# Mutating a minibinder against a DnaJ C-terminal domain protein

The target is a chaperone DnaJ C-terminal domain-containing protein from a Chloroflexota bacterium.

Target sequence: MLPHPRFAAKGRDLYTPLALVDDQAALGDEVTIQSLTGGQLQLRIPPASQAGKVFRLKGKGLPPLKDGLPGDLYATLEIRIPEPISPALHDLYEGIRKARTS

Starting minibinder: HFSEETRNQRSIAKEFYGGIRYQYRKLKRKASSKEQKRLKRRLRRIKKRLKKIVKEIQKEKDEKGFEKAVDEFYRIAQEASKVLEEAAKQ

Here is the predicted structure of the unmutated complex.
């Protein structure tokens, strides 16, 4: 059994954090996110995506009530650094620091 | 001791069930083919299971029992969504 994400709701819309590691946000990536009902949703992350960026997945919120429309799913980007930092990763981050200060 | 997370999960469960009740009434009124009637019966059984787990989520005060009930809710919600997708193709 796969763990289920936990959502927050506002009306029929759902909200969930989208945790990426720093290189995914910096370089861009294609990732999957799990909907309320367990479906895997593909999401393209543009390069240089910033923390707090919101991705809207249309129609993936709560089901419609009466003759209304379904809600949407909003995924809010959170950026994490890798843990643990291997010696190889440490050296790469040192390279990033040098590149930034030049 | 009830966090915003607990309130969110209780609200989601209740609202999802409300939506399923509505979808079941629509299917019940509209179903005419053998396949649509089969999906209606499947959704009715799922709706009954959902009612029970939603009640448990609303009343459960133990954190371990709450987490178990919420996990079961999401499993049932997956089944409900599959039935609705199949019904929409009919």
């Amino acid at each position: 059994m796969l763990p289920h994400p936990r959502f927050a709701a506002k009306g029929r819309d759902l909200y969930t954090p989208l945790a990426l590691v720093d290189d995914q946000a910096a370089l861009g990536d294609e990732v999957t996110i799990q909907s309320l009902t367990g479906g895997q949703l593909q999401l393209r992350i543009p390069p240089a995506s910033q923390a707090g960026k919101v991705f809207r997945l249309k129609g993936k919120g709560l089901p419609p009530l009466k003759d209304g429309l379904p809600g949407d799913l909003y995924a809010t980007l959170e950026i994490r650094i890798p843990e643990p930092i291997s010696p190889a990763l440490h050296d790469l981050y040192e390279g990033i620091r040098k590149a930034r200060t030049s | 001791h009830f966090s915003e997370e607990t309130r969110n999960q209780r609200s989601i469960a209740k609202e999802f069930y409300g939506g399923i009740r509505y979808q079941y009434r629509k299917l019940k009124r509209k179903a005419s083919s053998k396949e649509q009637k089969r999906l209606k019966r499947r959704l009715r059984r799922i709706k009954k299971r959902l009612k029970k787990i939603v009640k448990e989520i609303q009343k459960e005060k133990d954190e371990k029992g709450f987490e178990k009930a919420v996990d079961e809710f999401y499993r049932i919600a997956q089944e409900a969504s599959k039935v609705l997708e199949e019904a929409a193709k009919q």

The structures and binding effects described here are a model's predictions, presumably reasonable but not measured.

1. What does A77Y do? The binder's Ala77, on helix 3, only grazes the target's Thr37. Predicted affinity is lower, so the starting sequence remains the working design. The model cannot place the mutant with confidence, though a plausible reading is that a tyrosine ring is too bulky so near the target's loop.

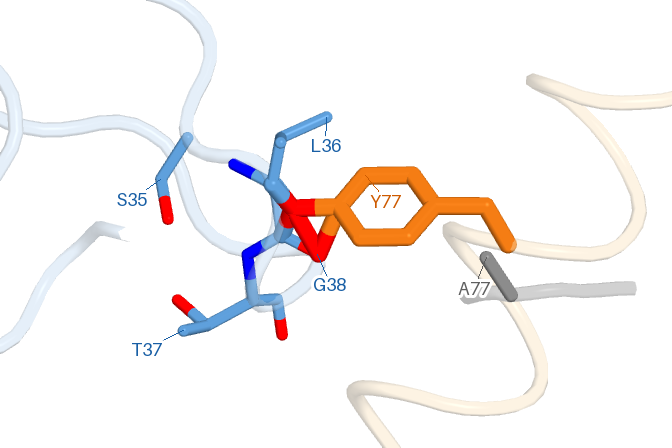
A77Y beside target Ser35, Leu36, Thr37 and Gly38, with the old side chain in gray, the new one in orange and the target's residues in blue. Dashes in these pictures mark polar contacts in a single prediction; a bond that most other predictions lack is treated as absent in the text.

2. How does E15Q/F16S/Y22F/Y74F fare? On helix 1, Glu15 forms a salt bridge with target Arg12, Phe16 packs against target Leu36, Leu62 and Pro63, and Tyr22 hydrogen bonds to target Lys66 and Asp67. On helix 3, Tyr74 rests on the target's His4, Phe7 and Leu36. The modelled interface deteriorates sharply, and the candidate is dropped. No reliable pose emerges. Serine would leave Phe16's hydrophobic patch uncovered, but any of these mutations could contribute.

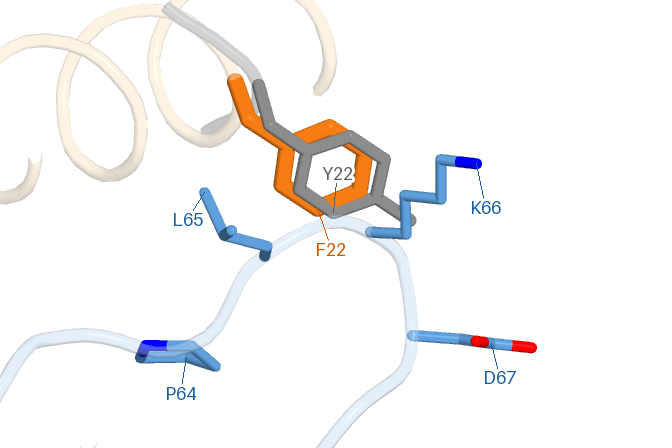
Y22F with target Pro64, Leu65, Lys66 and Asp67.

3. What about Y74H alone? It replaces the ring lying against target His4, Phe7 and Leu36. This candidate is expected to be a stronger binder and becomes the working design. The binder's His74 still packs on target His4 and now hydrogen bonds to the backbone of target Leu36. A smaller polar side chain that reaches the backbone seems to suit this spot better than a broad aromatic one.

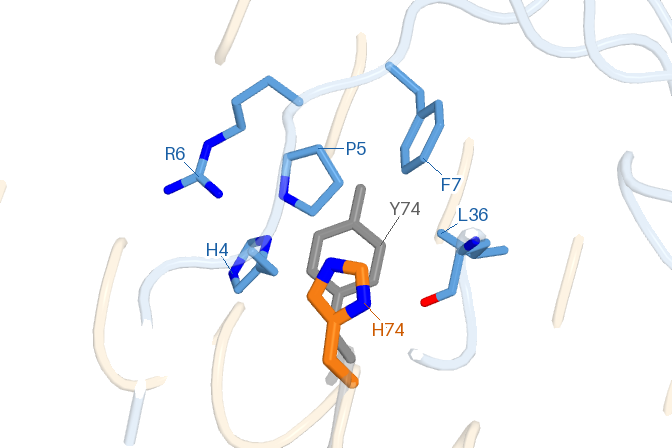
Y74H among target His4, Pro5, Arg6, Phe7 and Leu36.

4. Does D71F make a difference? Asp71, on helix 3, just brushes the target's Met1 and His4. Predicted affinity is essentially unchanged, and the mutation is not kept. The phenylalanine only skims target Leu2 and Pro3, while nearby contacts reshuffle. The end of the target's chain probably offers no pocket in which to bury a ring.

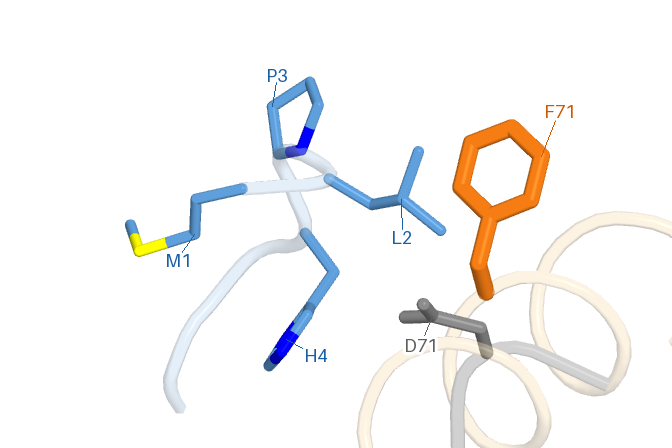
D71F near target Met1, Leu2, Pro3 and His4.

5. What follows from E15L/E35K/D71Q? The binder's Glu15 holds target Arg12 through a salt bridge and a backbone hydrogen bond, Glu35 on helix 2 has no lasting target contact, and Asp71 is at the fringe. The modelled interface improves, and all three mutations join the working design. Leu15 gives up the Arg12 bonds and packs on target Leu62, Lys35 stays clear, and Gln71 grazes target His4. Hydrophobic packing may be worth more here than a charge pair, although the leucine's effect is not isolated.

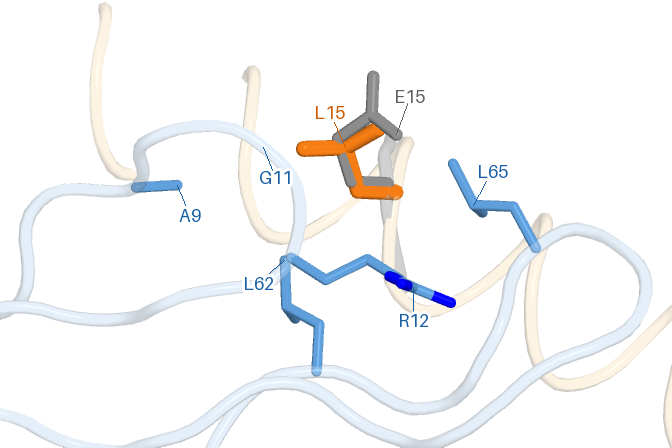
E15L with target Ala9, Gly11, Arg12, Leu62 and Leu65.

6. How does helix 1 respond to N8P? The binder's Asn8 packs against Ala8 in a target strand. The mutant is expected to be a weaker binder and is set aside. Pro8 hardly reaches target Phe7, and the binder's Glu5 loses its salt bridge and packing with target Arg6. Proline lacks a backbone NH, so it may distort this stretch of helix.

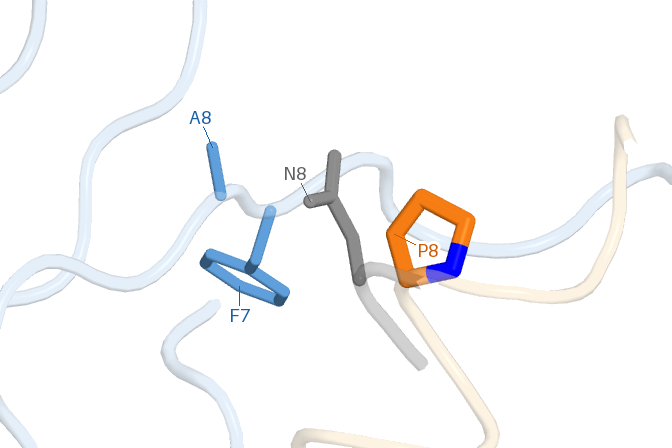
N8P next to target Phe7 and Ala8.

7. Where does F16Y/Y22L/Q23M/V70Q lead? Phe16 packs on target Leu36, Thr37, Leu62 and Pro63, and Tyr22 on target Leu65 through Asp67. Gln23 brushes the target's Pro64, and Val70 leans on its His4. Predicted affinity is much lower, so the working design stands. The pose shifts: Tyr16 retains only target Leu62, Leu22 only target Lys66, and Met23 and Gln70 make glancing contacts. The binder's His74 also loses its backbone hydrogen bond. A hydroxyl pushed into the hydrophobic patch is one possible cause.

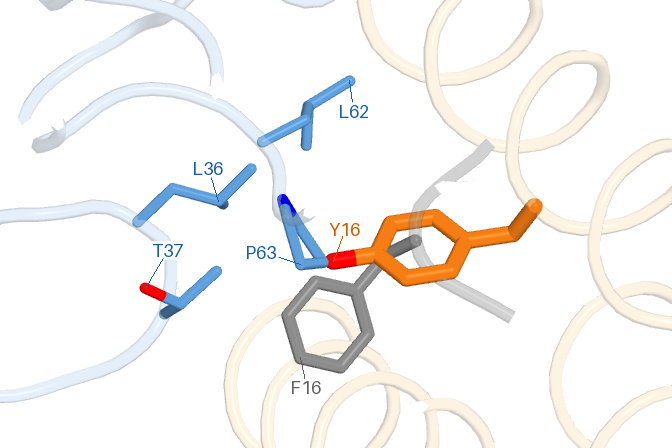
F16Y with target Leu36, Thr37, Leu62 and Pro63.

8. What happens with G19A/Y22Q/R75F/A77M? On helix 1, Gly19 skims target Pro63 through Leu65, and Tyr22 packs further along that loop. On helix 3, Arg75 and Ala77 lightly touch target Met1 and Thr37, respectively. The modelled interface deteriorates badly, and nothing is kept. Ala19 packs on target Pro63, Gln22 bonds to the target's Lys66 backbone, Met77 reaches target Leu36, and Phe75 finds no steady partner. However, the binder's Ile12, Phe16 and Val70 all lose packing, suggesting that added bulk at 19 or 77 props the surfaces apart.

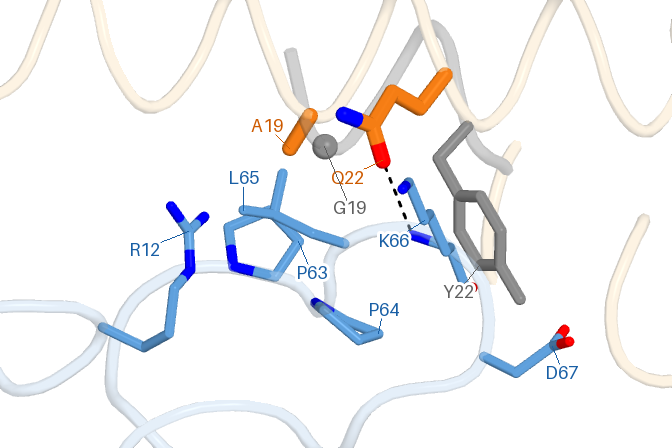
Y22Q and G19A with target Arg12 and Pro63 through Asp67.

9. What is the effect of G19D/I57V/H74Y? Gly19 lies beside the target's Pro63 loop, Ile57 on helix 2 is away from the interface, and His74 bonds to the backbone of target Leu36. A far weaker binder is expected, and the candidate is discarded. Asp19 gains a salt bridge with target Arg12, but the binder's Phe16 comes off target Leu62 and Pro63. Val57 remains out of contact, and Tyr74 trades the hydrogen bond for its earlier packing. That reversal probably costs something, as may crowding at 19.

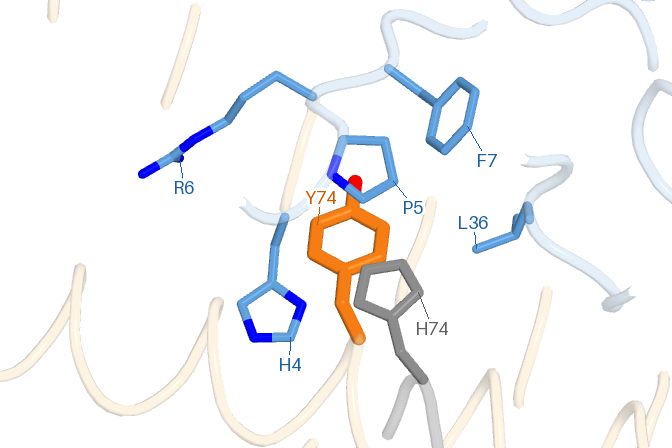
H74Y with target His4, Pro5, Arg6, Phe7 and Leu36.

10. How does I12L/E67D/F73W/S81N compare? The binder's Ile12 nestles among target Phe7, Ala8, Ala9, Leu14 and Leu36. On helix 3, Glu67 grazes target His4, Phe73 grazes target Leu36, and Ser81 packs on target Thr37. Predicted affinity falls steeply, leaving the working design as it is. With no trustworthy pose, the cause is uncertain. Leucine branches differently from isoleucine and may fit poorly, while tryptophan and asparagine add bulk.

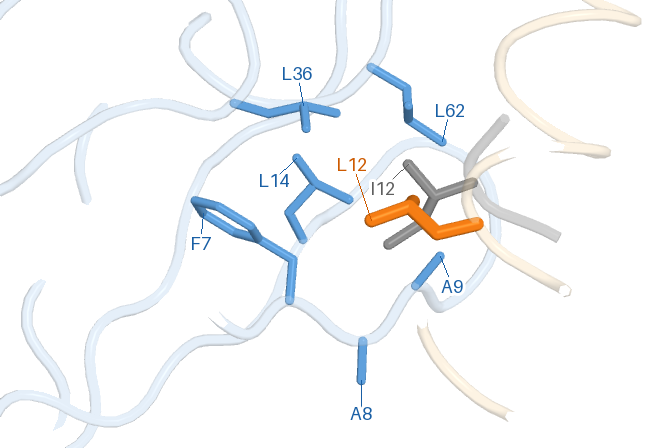
I12L among target Phe7, Ala8, Ala9, Leu14, Leu36 and Leu62.

11. What comes of E5Y/G19M/R75F? The binder's Glu5 pairs with target Arg6, while Gly19 and Arg75 make only faint contact with the target. The modelled interface deteriorates greatly, so these mutations are left behind. Tyr5 hydrogen bonds to target His4 but cannot form the salt bridge, and Phe75 has no steady contact. Met19 packs on target Pro63 and Leu65, while the binder's Phe16 loses target Leu62. Once more, a side chain at 19 may gain its contacts at Phe16's expense.

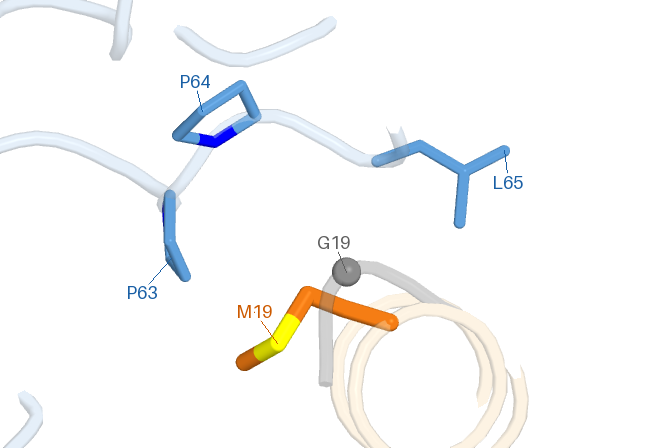
G19M beside target Pro63, Pro64 and Leu65.

12. And E5G/Y22H/E67S/S81M? These replace the binder residues that meet target Arg6, the Leu65 to Asp67 loop, His4 and Thr37, in that order. The candidate is expected to bind much more weakly and is not adopted. Its position on the target is too uncertain to read contacts from. Removing two acidic side chains near target Arg6 could matter, as could glycine's tendency to loosen a helix.

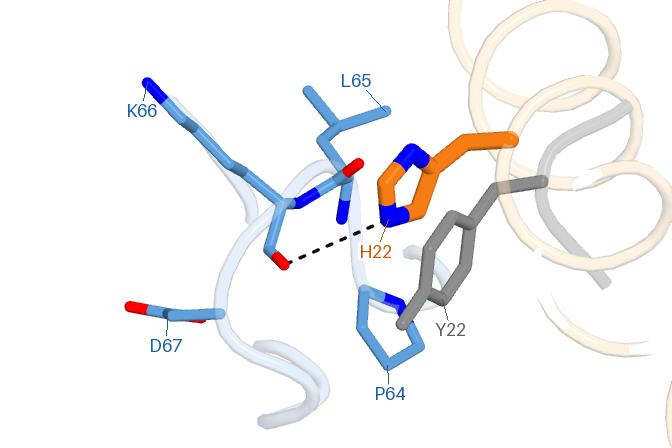
Y22H with target Pro64, Leu65, Lys66 and Asp67.

13. What does E5F do by itself? The binder's Glu5 both packs against target Arg6 and forms a salt bridge with it. Predicted affinity is lower, and the glutamate stays. Phe5 preserves the packing, and the binder's Gln9 gains a hydrogen bond to the backbone of target Phe7, but the salt bridge is gone. The negative charge appears to be what counts here.

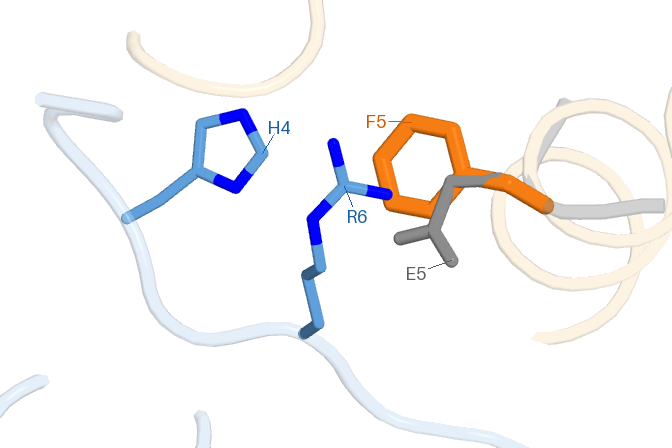
E5F near target His4 and Arg6.

14. Does Y22L/R75A/Q78H shift the balance? Tyr22 covers target Leu65 through Asp67, Arg75 brushes target Met1, and Gln78 on helix 3 packs on target Thr37. The modelled interface is about as good as before, and the working design is retained. Leu22 holds only target Leu65, Ala75 makes no lasting contact, and His78 adds a hydrogen bond to the target's Thr37 backbone. Losses and gains may cancel, but Tyr22 looks replaceable, so Y22L alone is unlikely to explain candidate 7.

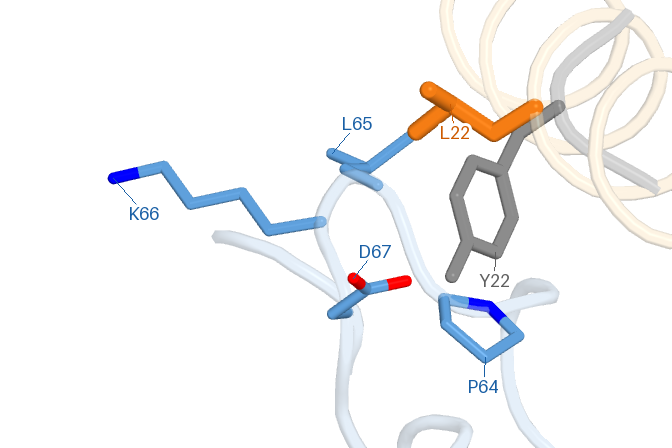
Y22L with target Pro64, Leu65, Lys66 and Asp67.

15. What about I12Y/G19I/V70Y? Ile12 sits in the patch around target Phe7 and Leu14, Gly19 faces the target's Pro63 loop, and Val70 packs on target His4. Predicted affinity is far lower, and the candidate is rejected. The model finds no convincing arrangement for the pair. Every mutation enlarges a residue facing the target, so overcrowding is a reasonable guess.

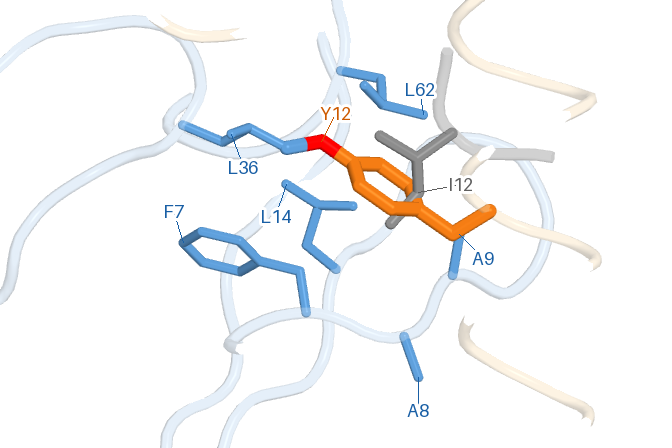
I12Y among target Phe7, Ala8, Ala9, Leu14, Leu36 and Leu62.

16. How does S11E/I12V/H74Q/S81G turn out? Ser11, on helix 1, has no steady target contact, and its neighbor Ile12 fills the hydrophobic patch. His74 engages target His4 and Leu36, and Ser81 rests on target Thr37. The modelled interface improves, making this the working design. Val12 keeps the patch except for target Leu36, and Gln74 packs on target Pro5 and bonds to its backbone. Glu11 and Gly81 only graze the target. The binder's Gln9 and Gln23 gain hydrogen bonds to the backbone of target Phe7 and Pro64. Smaller side chains may let the helices settle closer, though no single mutation can be credited.

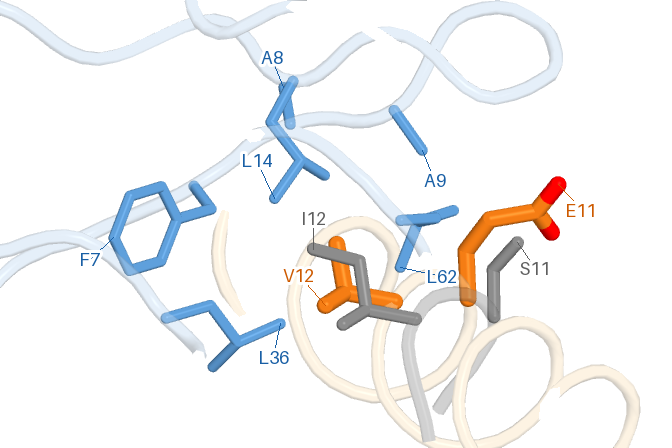
I12V and S11E with target Phe7, Ala8, Ala9, Leu14, Leu36 and Leu62.

Candidate 16 is the best overall, with a confidently modelled interface and a predicted affinity far above that of the starting design. It carries S11E/I12V/E15L/E35K/D71Q/Y74Q/S81G.

Final sequence: HFSEETRNQREVAKLFYGGIRYQYRKLKRKASSKKQKRLKRRLRRIKKRLKKIVKEIQKEKDEKGFEKAVQEFQRIAQEAGKVLEEAAKQ

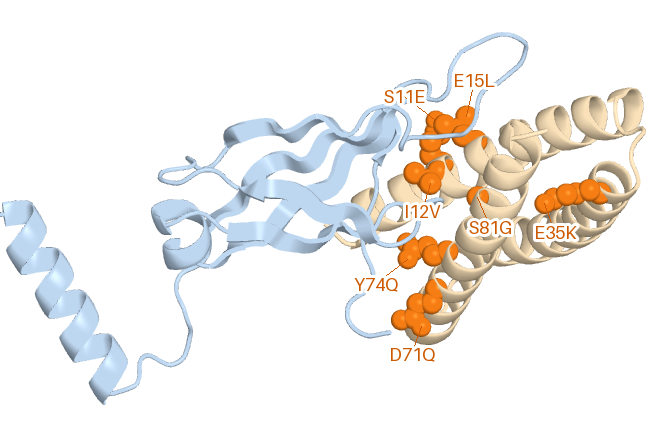
The whole final complex, with the target in pale blue, the binder in pale orange and side chains that differ from the start as orange spheres.

The predictions favor a compact hydrophobic face on binder helix 1: valine or isoleucine at 12 against target Phe7, Ala9 and Leu14, leucine at 15 against target Leu62, and phenylalanine at 16 across target Leu36, Leu62 and Pro63. On helix 3, Val70 packs on target His4, while Phe73 and Ala77 cover target Leu36. Most of these preferences rest on grouped mutations or final contacts, so they are tentative.

Around that core, the model favors polar partners. Single mutations support an acid at binder position 5 for target Arg6, and histidine over tyrosine at 74, where glutamine also reaches the target's backbone. The binder's Glu67 joins in pairing with target Arg6, and its Gln9 and Gln23 supply backbone hydrogen bonds. Binder positions 22, 71 and 75 seem more forgiving.

The predictions argue against proline at binder position 8 and tyrosine at 77 and, less directly, against bulk at 12 or any replacement for Gly19. New contacts appear to be a poor trade when they pull the binder's Phe16 off its patch.